Nanobody substitutions against receptor-like protein kinase 2

The site on receptor-like protein kinase 2 poses a problem of mixed chemistry. Its helices and loops place nonpolar side chains among amides, hydroxyls and acids, so a binder has to cover greasy surface without stranding polar groups. All structures and binding outcomes described here came from computation, not measurement.

Target sequence: MAAGNVYSFGVILLELLTGKPAVTDGMELVKWVLSNPTNQDYILDFNVSRTSEAIRNHMLAILNIALVCVSTSPEARPTMKSVLEMLLNTR

Starting nanobody: QVQLQESGGGLVQPGGSLRLSCAASGSISSSYRAGWYRQAPGKQREPVAISSGLGITTYAEPVKGRFTISRDNAQNKVYLQMNSLKPEDTAVYYCWLLNTRSGEESWGQGTQVTVSS

Co-folded model of the target and the binder:
């Protein structure tokens, strides 16, 4: 399976996690997420993440997945099967 | 760029345990996301465990409940505790860091884990 499909899925995850629309195939969103290394709570959609600590931690676990999906190294991107398996583990 | 060196791989029987260590040449403070990947013969390199800089972890389904990632920022080390090992865990394991400030990724050279009777 082409690594590009996993990247696009990762961008969708970032849109959902941040509440921000992706533009130009998601590169600006990815750069924005990466520029906030110590303030991971602040990149999350505040209206969703503030509802409980459990929801916030779940969103942060999904963020781990999204960031490997959008790795700049295609070799580091997981298969879609692996992505879905990791998402099932965050439940 | 941070250099990474893995250790702790080897040959182990099914059901056994191993602890992998990854030493980083520089600070791996909370601005780094850390992880372990593995690559089995003939397969794509895949993430196994990821830890955010704040300690939020995500695991691949086949290792859930058996593997634990941890990090020691003071010693610039990342660990993978591997319990209840199975033959399908046989792979080269790679330490991975993402500098979330720059987006730069760093990889170790890999350490072989072989689970066989």
């Amino acid at each position: 399976m082409a690594a590009g499909n996993v990247y696009s899925f990762g961008v969708i995850l970032l849109e959902l996690l941040t509440g921000k629309p992706a533009v130009t195939d998601g590169m600006e969103l990815v750069k924005w997420v990466l520029s906030n290394p110590t303030n991971q709570d602040y990149i999350l959609d505040f209206n969703v993440s503030r509802t409980s600590e459990a929801i916030r931690n779940h969103m942060l676990a999904i963020l781990n997945i999204a960031l490997v999906c959008v790795s700049t190294s295609p070799e580091a991107r997981p298969t879609m099967k692996s992505v879905l398996e990791m998402l099932l583990n965050t439940r | 760029q941070v250099q990474l060196q893995e250790s702790g791989g080897g040959l182990v029987q099914p059901g056994g345990s191993l602890r992998l260590s990854c030493a980083a040449s520089g600070s791996i403070s909370s601005s780094y996301r850390a992880g372990w990947y593995r690559q089995a013969p003939g397969k794509q390199r895949e993430p196994v465990a990821i830890s955010s800089g704040l300690g939020i972890t995500t695991y691949a389904e086949p290792v859930k409940g058996r593997f634990t990632i941890s990090r020691d920022n003071a010693q610039n080390k990342v660990y993978l505790q591997m319990n209840s090992l199975k033959p399908e865990d046989t792979a080269v394991y790679y330490c991975w860091l993402l500098n979330t400030r720059s987006g730069e990724e760093s990889w170790g050279q890999g350490t072989q884990v072989t689970v066989s009777s």

Numbering runs sequentially along each chain, without an antibody scheme. Substituted residues belong to the binder, and the residues they contact belong to the target. Each variant was built on and compared with the incumbent, the best design at that point, and its substitutions were dropped unless it took over.

The first variant was L54G+T58V, in CDR2. Leu54 grazed the target's Gln40, while Thr58 hydrogen-bonded to Asn64 and the Ala61 backbone and lay against Ile65 and Met86. In a word, the prediction was worse. Gly54 made no lasting contact, and Val58 kept the packing without the hydrogen bonds. The missing hydroxyl may have mattered, though glycine could also have loosened the loop.

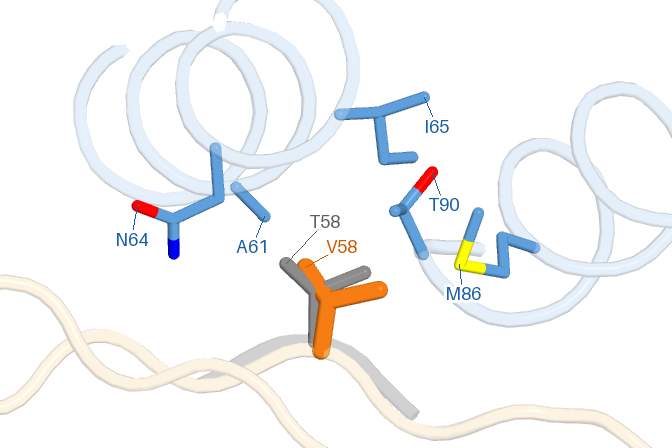
T58V near Ala61, Asn64, Ile65 and Met86, with the old side chain gray, the new one orange and target residues blue. The close-ups each come from a single predicted structure, whose polar contacts are dashed; the text follows the consensus of the predictions, so the two can differ.

T58P replaced the same hydrogen-bonding threonine on its own. With it in place, predicted binding was far weaker than the incumbent's, and no reliable binding mode emerged. Proline has neither a hydroxyl nor a backbone NH, and its ring may have distorted the strand.

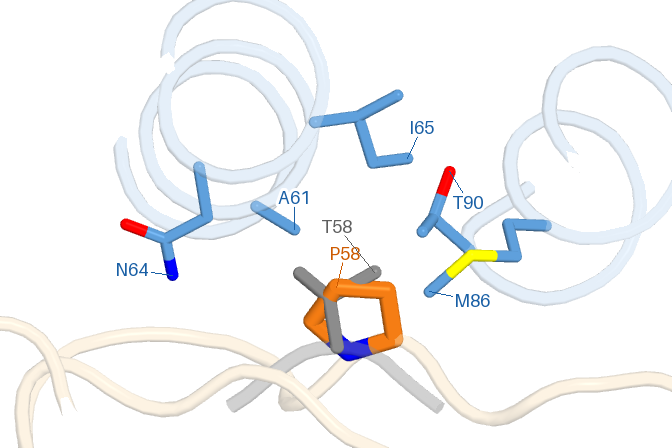
T58P beside the target's Ala61, Asn64, Ile65 and Met86.

R33S+I56L changed two neighbors of the target's Asn64. Arg33 hydrogen-bonded to it and touched Leu67; Ile56 bonded to it through the backbone and covered Asn57, Leu60 and Ala61. Afterward, computed affinity was much lower and the placement uncertain. Serine probably lacked arginine's reach, but leucine's different branching could have contributed.

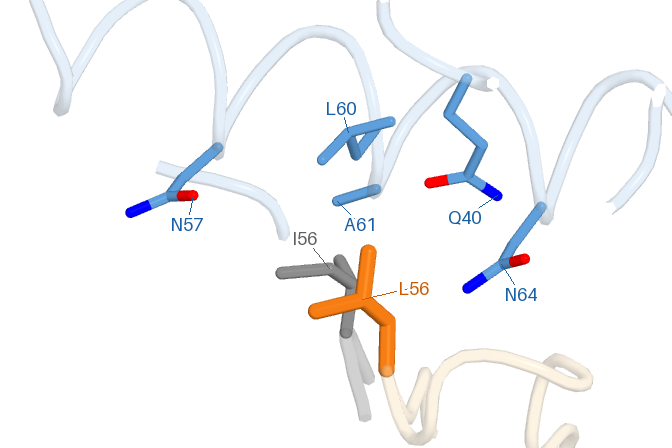
I56L with the target's Asn57, Leu60, Ala61 and Asn64.

In L54H+R101P, the outgoing leucine only brushed Gln40, and Arg101 in CDR3 rested on the target's Pro37. The variant was predicted to bind better and became the incumbent. His54 lightly touched Pro37, Thr38 and Gln40, while Pro101 stayed against Pro37. The binder's Thr100 gained contact with Leu34, and Thr58 lost its packing against Asn64. Proline may have steadied CDR3, or histidine may have suited the polar rim.

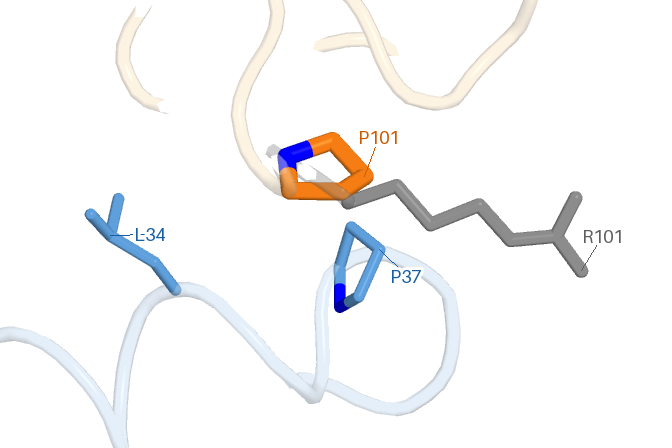
R101P next to the target's Leu34 and Pro37.

S52L replaced a serine in marginal contact with Gln40 and Asn64. The predicted verdict was much worse, and the complex could not be modelled with confidence. Despite its light contacts, the serine probably occupied a space too tight or polar for leucine.

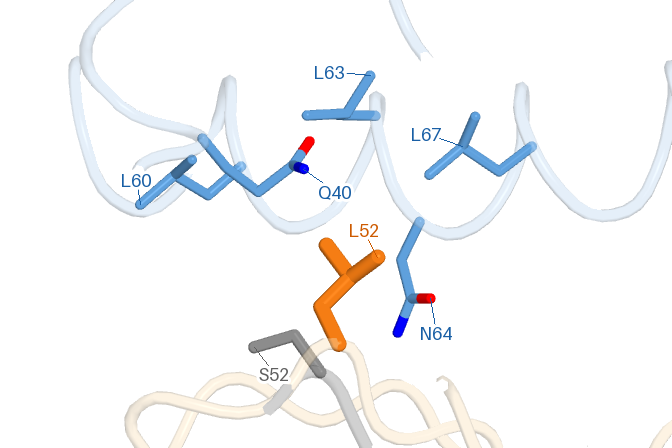
S52L among the target's Gln40, Leu60, Asn64 and Leu67.

Y59T+T100S altered a tyrosine whose backbone hydrogen-bonded to Asn89 and a threonine lying against Leu34 and Pro37. With both in place, modelled binding was stronger, and the pair was carried forward. Thr59 added a side-chain hydrogen bond to Asn89, Ser100 kept both contacts, and the binder's Arg33 packed against Asn64. The extra bond was a plausible cause, although neither substitution was tested alone.

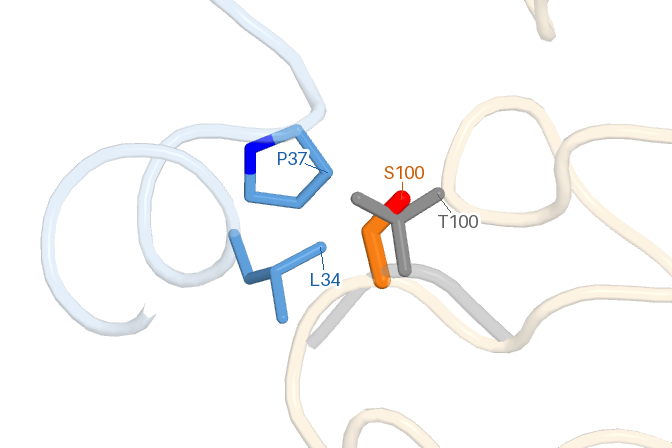
T100S alongside the target's Leu34 and Pro37.

T59Y+S100D revisited the threonine bonded to Asn89 and the serine against Leu34 and Pro37. Expected affinity fell sharply, leaving no dependable arrangement of the chains. Tyrosine had been tolerated earlier, so suspicion fell mainly on aspartate, whose charge would be costly to bury against nonpolar residues.

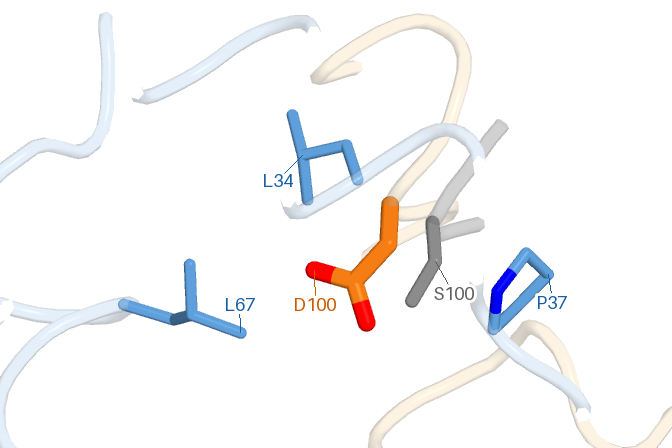
S100D near the target's Leu34, Pro37 and Leu67, with the variant laid onto the earlier design's pose.

S51M+E105R exchanged a serine that skimmed Asn64 and a glutamate hydrogen-bonded to Ser71. This variant was predicted to bind far worse. Met51 found no consistent partner, while Arg105 kept a bond to Ser71 and added one to the Leu67 backbone. These contacts did not explain the loss.

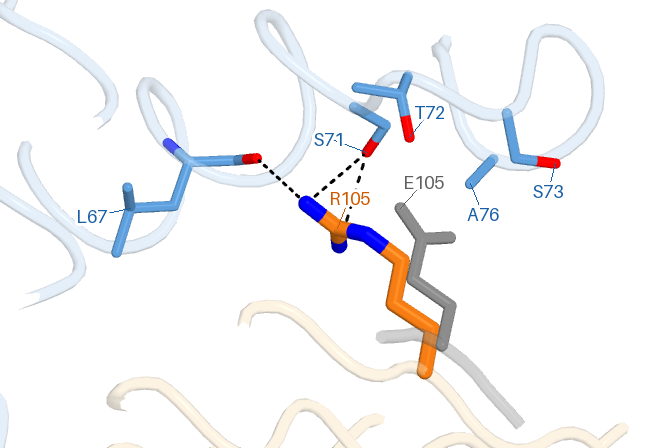
E105R with the target's Leu67, Ser71 and Ala76.

In I50P+L98F, the original isoleucine sat against Asn64 and Val68, and the leucine just reached Leu34 and Leu67. The computed result was much worse, with no trustworthy pose. Proline may have disrupted the strand entering CDR2, or phenylalanine may have crowded the interface.

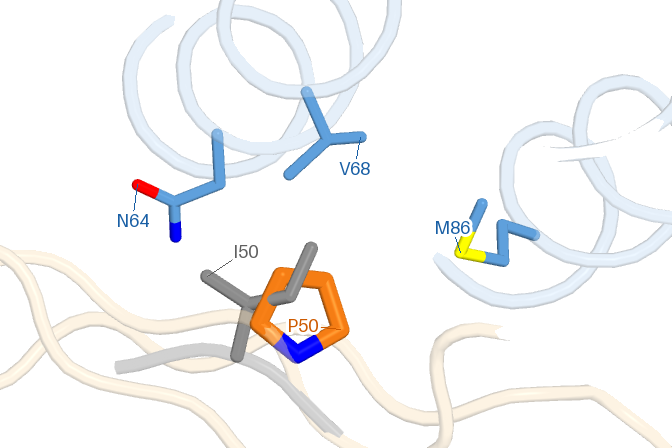
I50P facing the target's Asn64, Val68 and Met86.

I56S+T59D replaced the isoleucine covering Asn57, Leu60 and Ala61 and the threonine bonded to Asn89. With these substitutions, predicted binding was far weaker. Both backbone hydrogen bonds survived, but Ser56 packed only against Leu60, and Asp59 made no side-chain bond. Lost nonpolar cover and lost hydrogen bonding could both have counted.

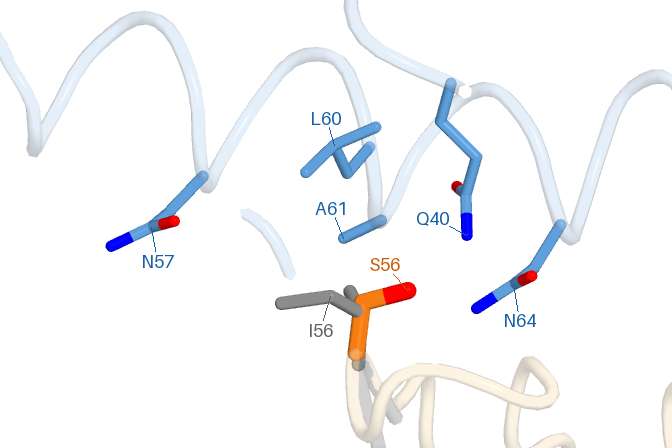
I56S beside the target's Asn57, Leu60, Ala61 and Asn64.

S52E+E105L changed the serine near Gln40 and Asn64 and the glutamate bonded to Ser71. Modelled affinity dropped steeply, and the binder's position was unresolved. Glutamate may have been too large at 52, as leucine had seemed to be, and Leu105 had no polar group to offer Ser71.

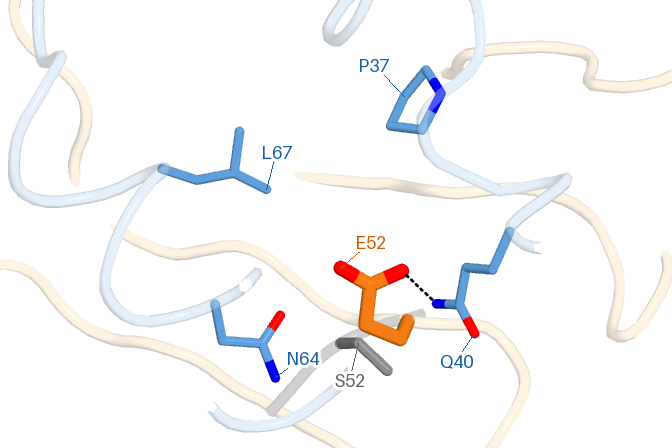
S52E among the target's Pro37, Gln40, Asn64 and Leu67.

I50L swapped the isoleucine against Asn64 and Val68 for its isomer. The variant was predicted to bind better and became the incumbent. Leu50 touched the same residues, while the binder's Arg33 lost its packing against Asn64 but kept the hydrogen bond. The contacts showed no clear cause; moving the branch point may have improved the fit.

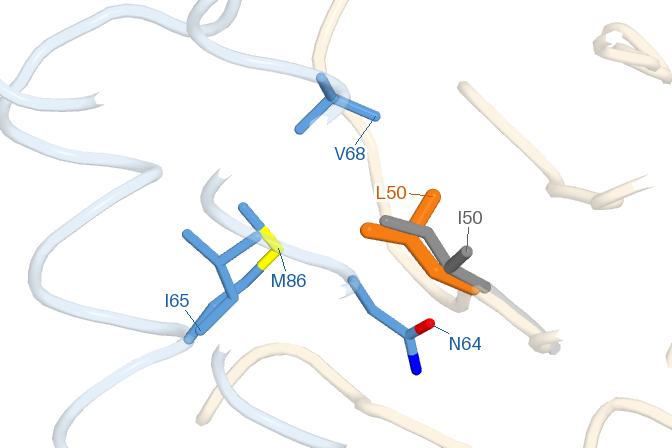
I50L facing the target's Asn64, Ile65, Val68 and Met86.

S31W replaced a CDR1 serine that rested on Pro37. In short, the prediction was far worse. Trp31 held no persistent contact with the target, suggesting that the bulky indole could not be accommodated where serine had sat.

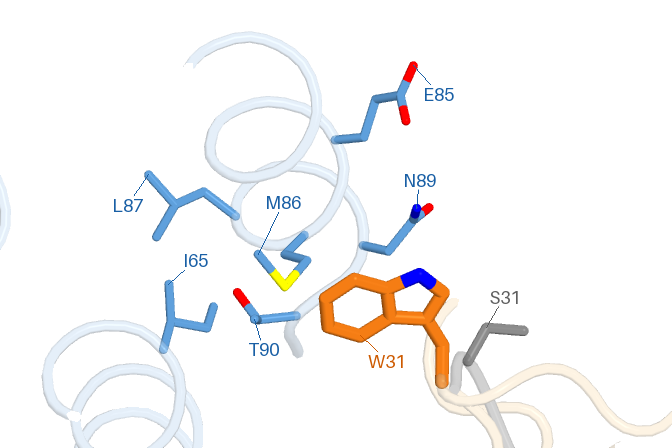
S31W with the target's Glu85, Met86 and Asn89, with the old binder laid onto the new pose.

R33I+T57S changed the arginine that bonded to Asn64 and touched Leu67, plus a threonine grazing Ala61 and Asn64. With both in place, computed binding was much weaker. Ile33 touched Asn64 and Leu67 without hydrogen bonding, and Ser57 behaved like threonine. Nearby contacts shifted: the binder's Tyr32 engaged Leu34 and Asn36, while Ser31 left Pro37 and Ser100 lost a bond to the Leu34 backbone. Losing arginine seemed the likelier cause.

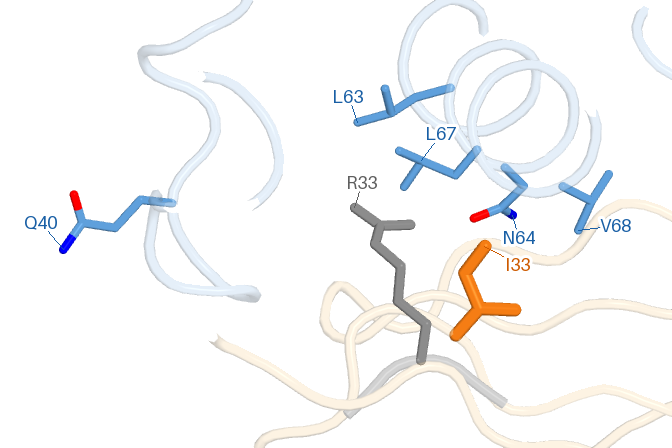
R33I near the target's Gln40, Asn64, Leu67 and Val68.

I56E+E105L replaced the isoleucine over Leu60 and Ala61 and the glutamate bonded to Ser71. Predicted affinity was far lower, and no convincing complex formed. A carboxylate would suit that nonpolar patch poorly, but E105L had also appeared in an earlier large loss.

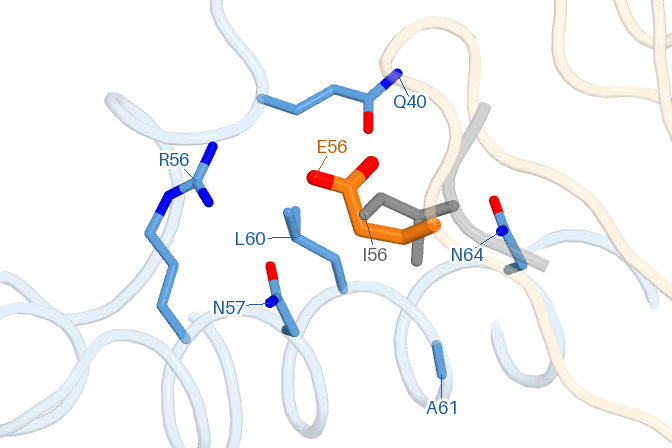
I56E with the target's Asn57, Leu60, Ala61 and Asn64.

S52N+P101W altered the serine, by then hydrogen-bonded to Gln40, and the proline against Pro37. The variant was expected to bind much worse, and its docking was uncertain. Even asparagine may have overfilled position 52, or tryptophan may have disturbed CDR3.

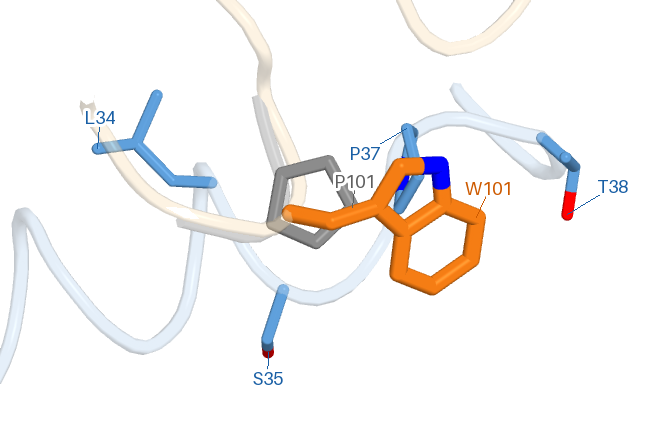
P101W near the target's Leu34, Pro37 and Thr38, with the variant laid onto the earlier design's pose.

T58N+T59N replaced adjacent threonines, the first bonded to Ala61 and Asn64 and touching Ile65 and Met86, the second bonded to Asn89. The modelled outcome was far worse. Asn58 kept both hydrogen bonds but traded Met86 packing for Ala61, and Asn59 kept only the backbone bond. The binder's His54 and Glu61 also lost interactions with Gln40 and Glu85, respectively. Threonine's compact shape apparently mattered at one or both positions.

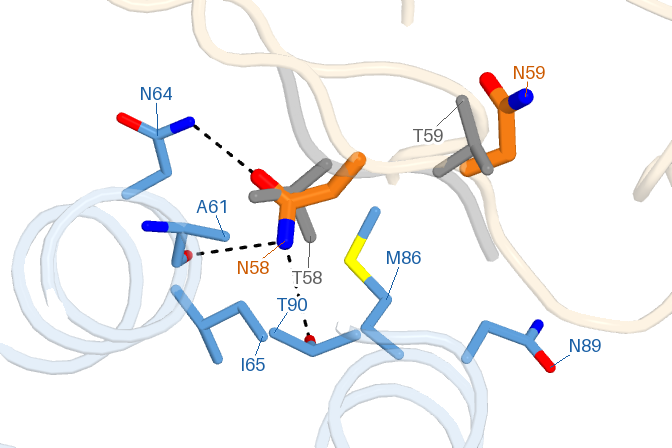
T58N+T59N along the target's Ala61, Asn64, Ile65, Met86 and Asn89.

R33F+G103V changed the arginine contacting Asn64 and Leu67 and a glycine that brushed Leu34. With the pair in place, predicted binding was much weaker. Phe33 lay against Asn64 and Leu67, Val103 met Leu34, and the binder's Glu61 lost its backbone bond to Glu85. Packing again seemed a poor replacement for arginine's hydrogen bond, although valine may also have strained CDR3.

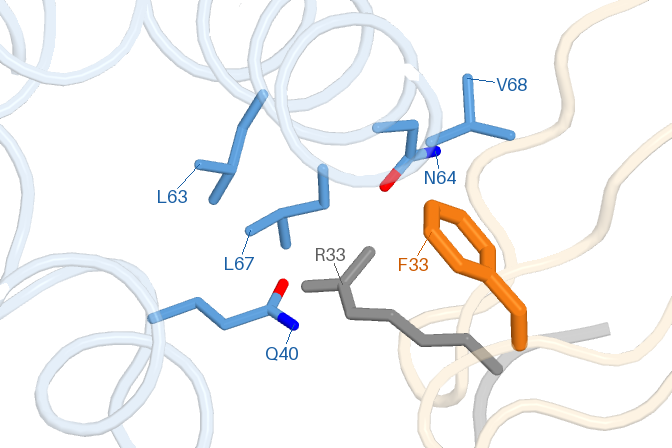
R33F beside the target's Gln40, Asn64, Leu67 and Val68.

The best design overall carried I50L, L54H, Y59T, T100S and R101P. It was predicted to bind far better than the starting nanobody, with a confidently modelled interface.

Final nanobody: QVQLQESGGGLVQPGGSLRLSCAASGSISSSYRAGWYRQAPGKQREPVALSSGHGITTTAEPVKGRFTISRDNAQNKVYLQMNSLKPEDTAVYYCWLLNSPSGEESWGQGTQVTVSS

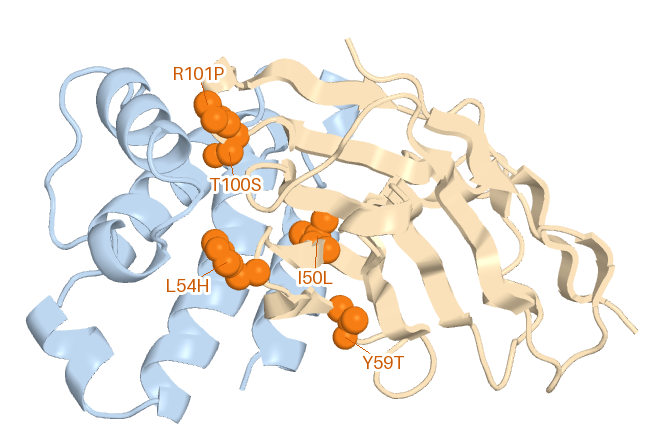
The whole final complex, with the target pale blue, the binder pale orange and side chains that differ from the start as orange spheres.

The predictions favored a binder that gave the target's Asn64 hydrogen bonds from Arg33, Thr58 and the Ile56 backbone, with aliphatic cover nearby: Leu50 against Val68, and Ile56 over Leu60 and Ala61. They also favored polar partners at the edges, namely Ser52 and His54 for Gln40, Thr59 for Asn89, and Glu105 for Ser71. Compact Ser31, Ser100 and Pro101 suited the target's Pro37. Framework residues, never varied, completed the interface, including Tyr37 and Trp107 against Ala76 and Pro47 against Pro78 and Met86.

The clearest things to avoid, each predicted to be costly on its own, were tryptophan at 31, leucine at 52 and proline at 58. Paired substitutions argued less directly against other large residues at 52, acids at 56 or 100, proline at 50, and replacing Arg33 or Glu105.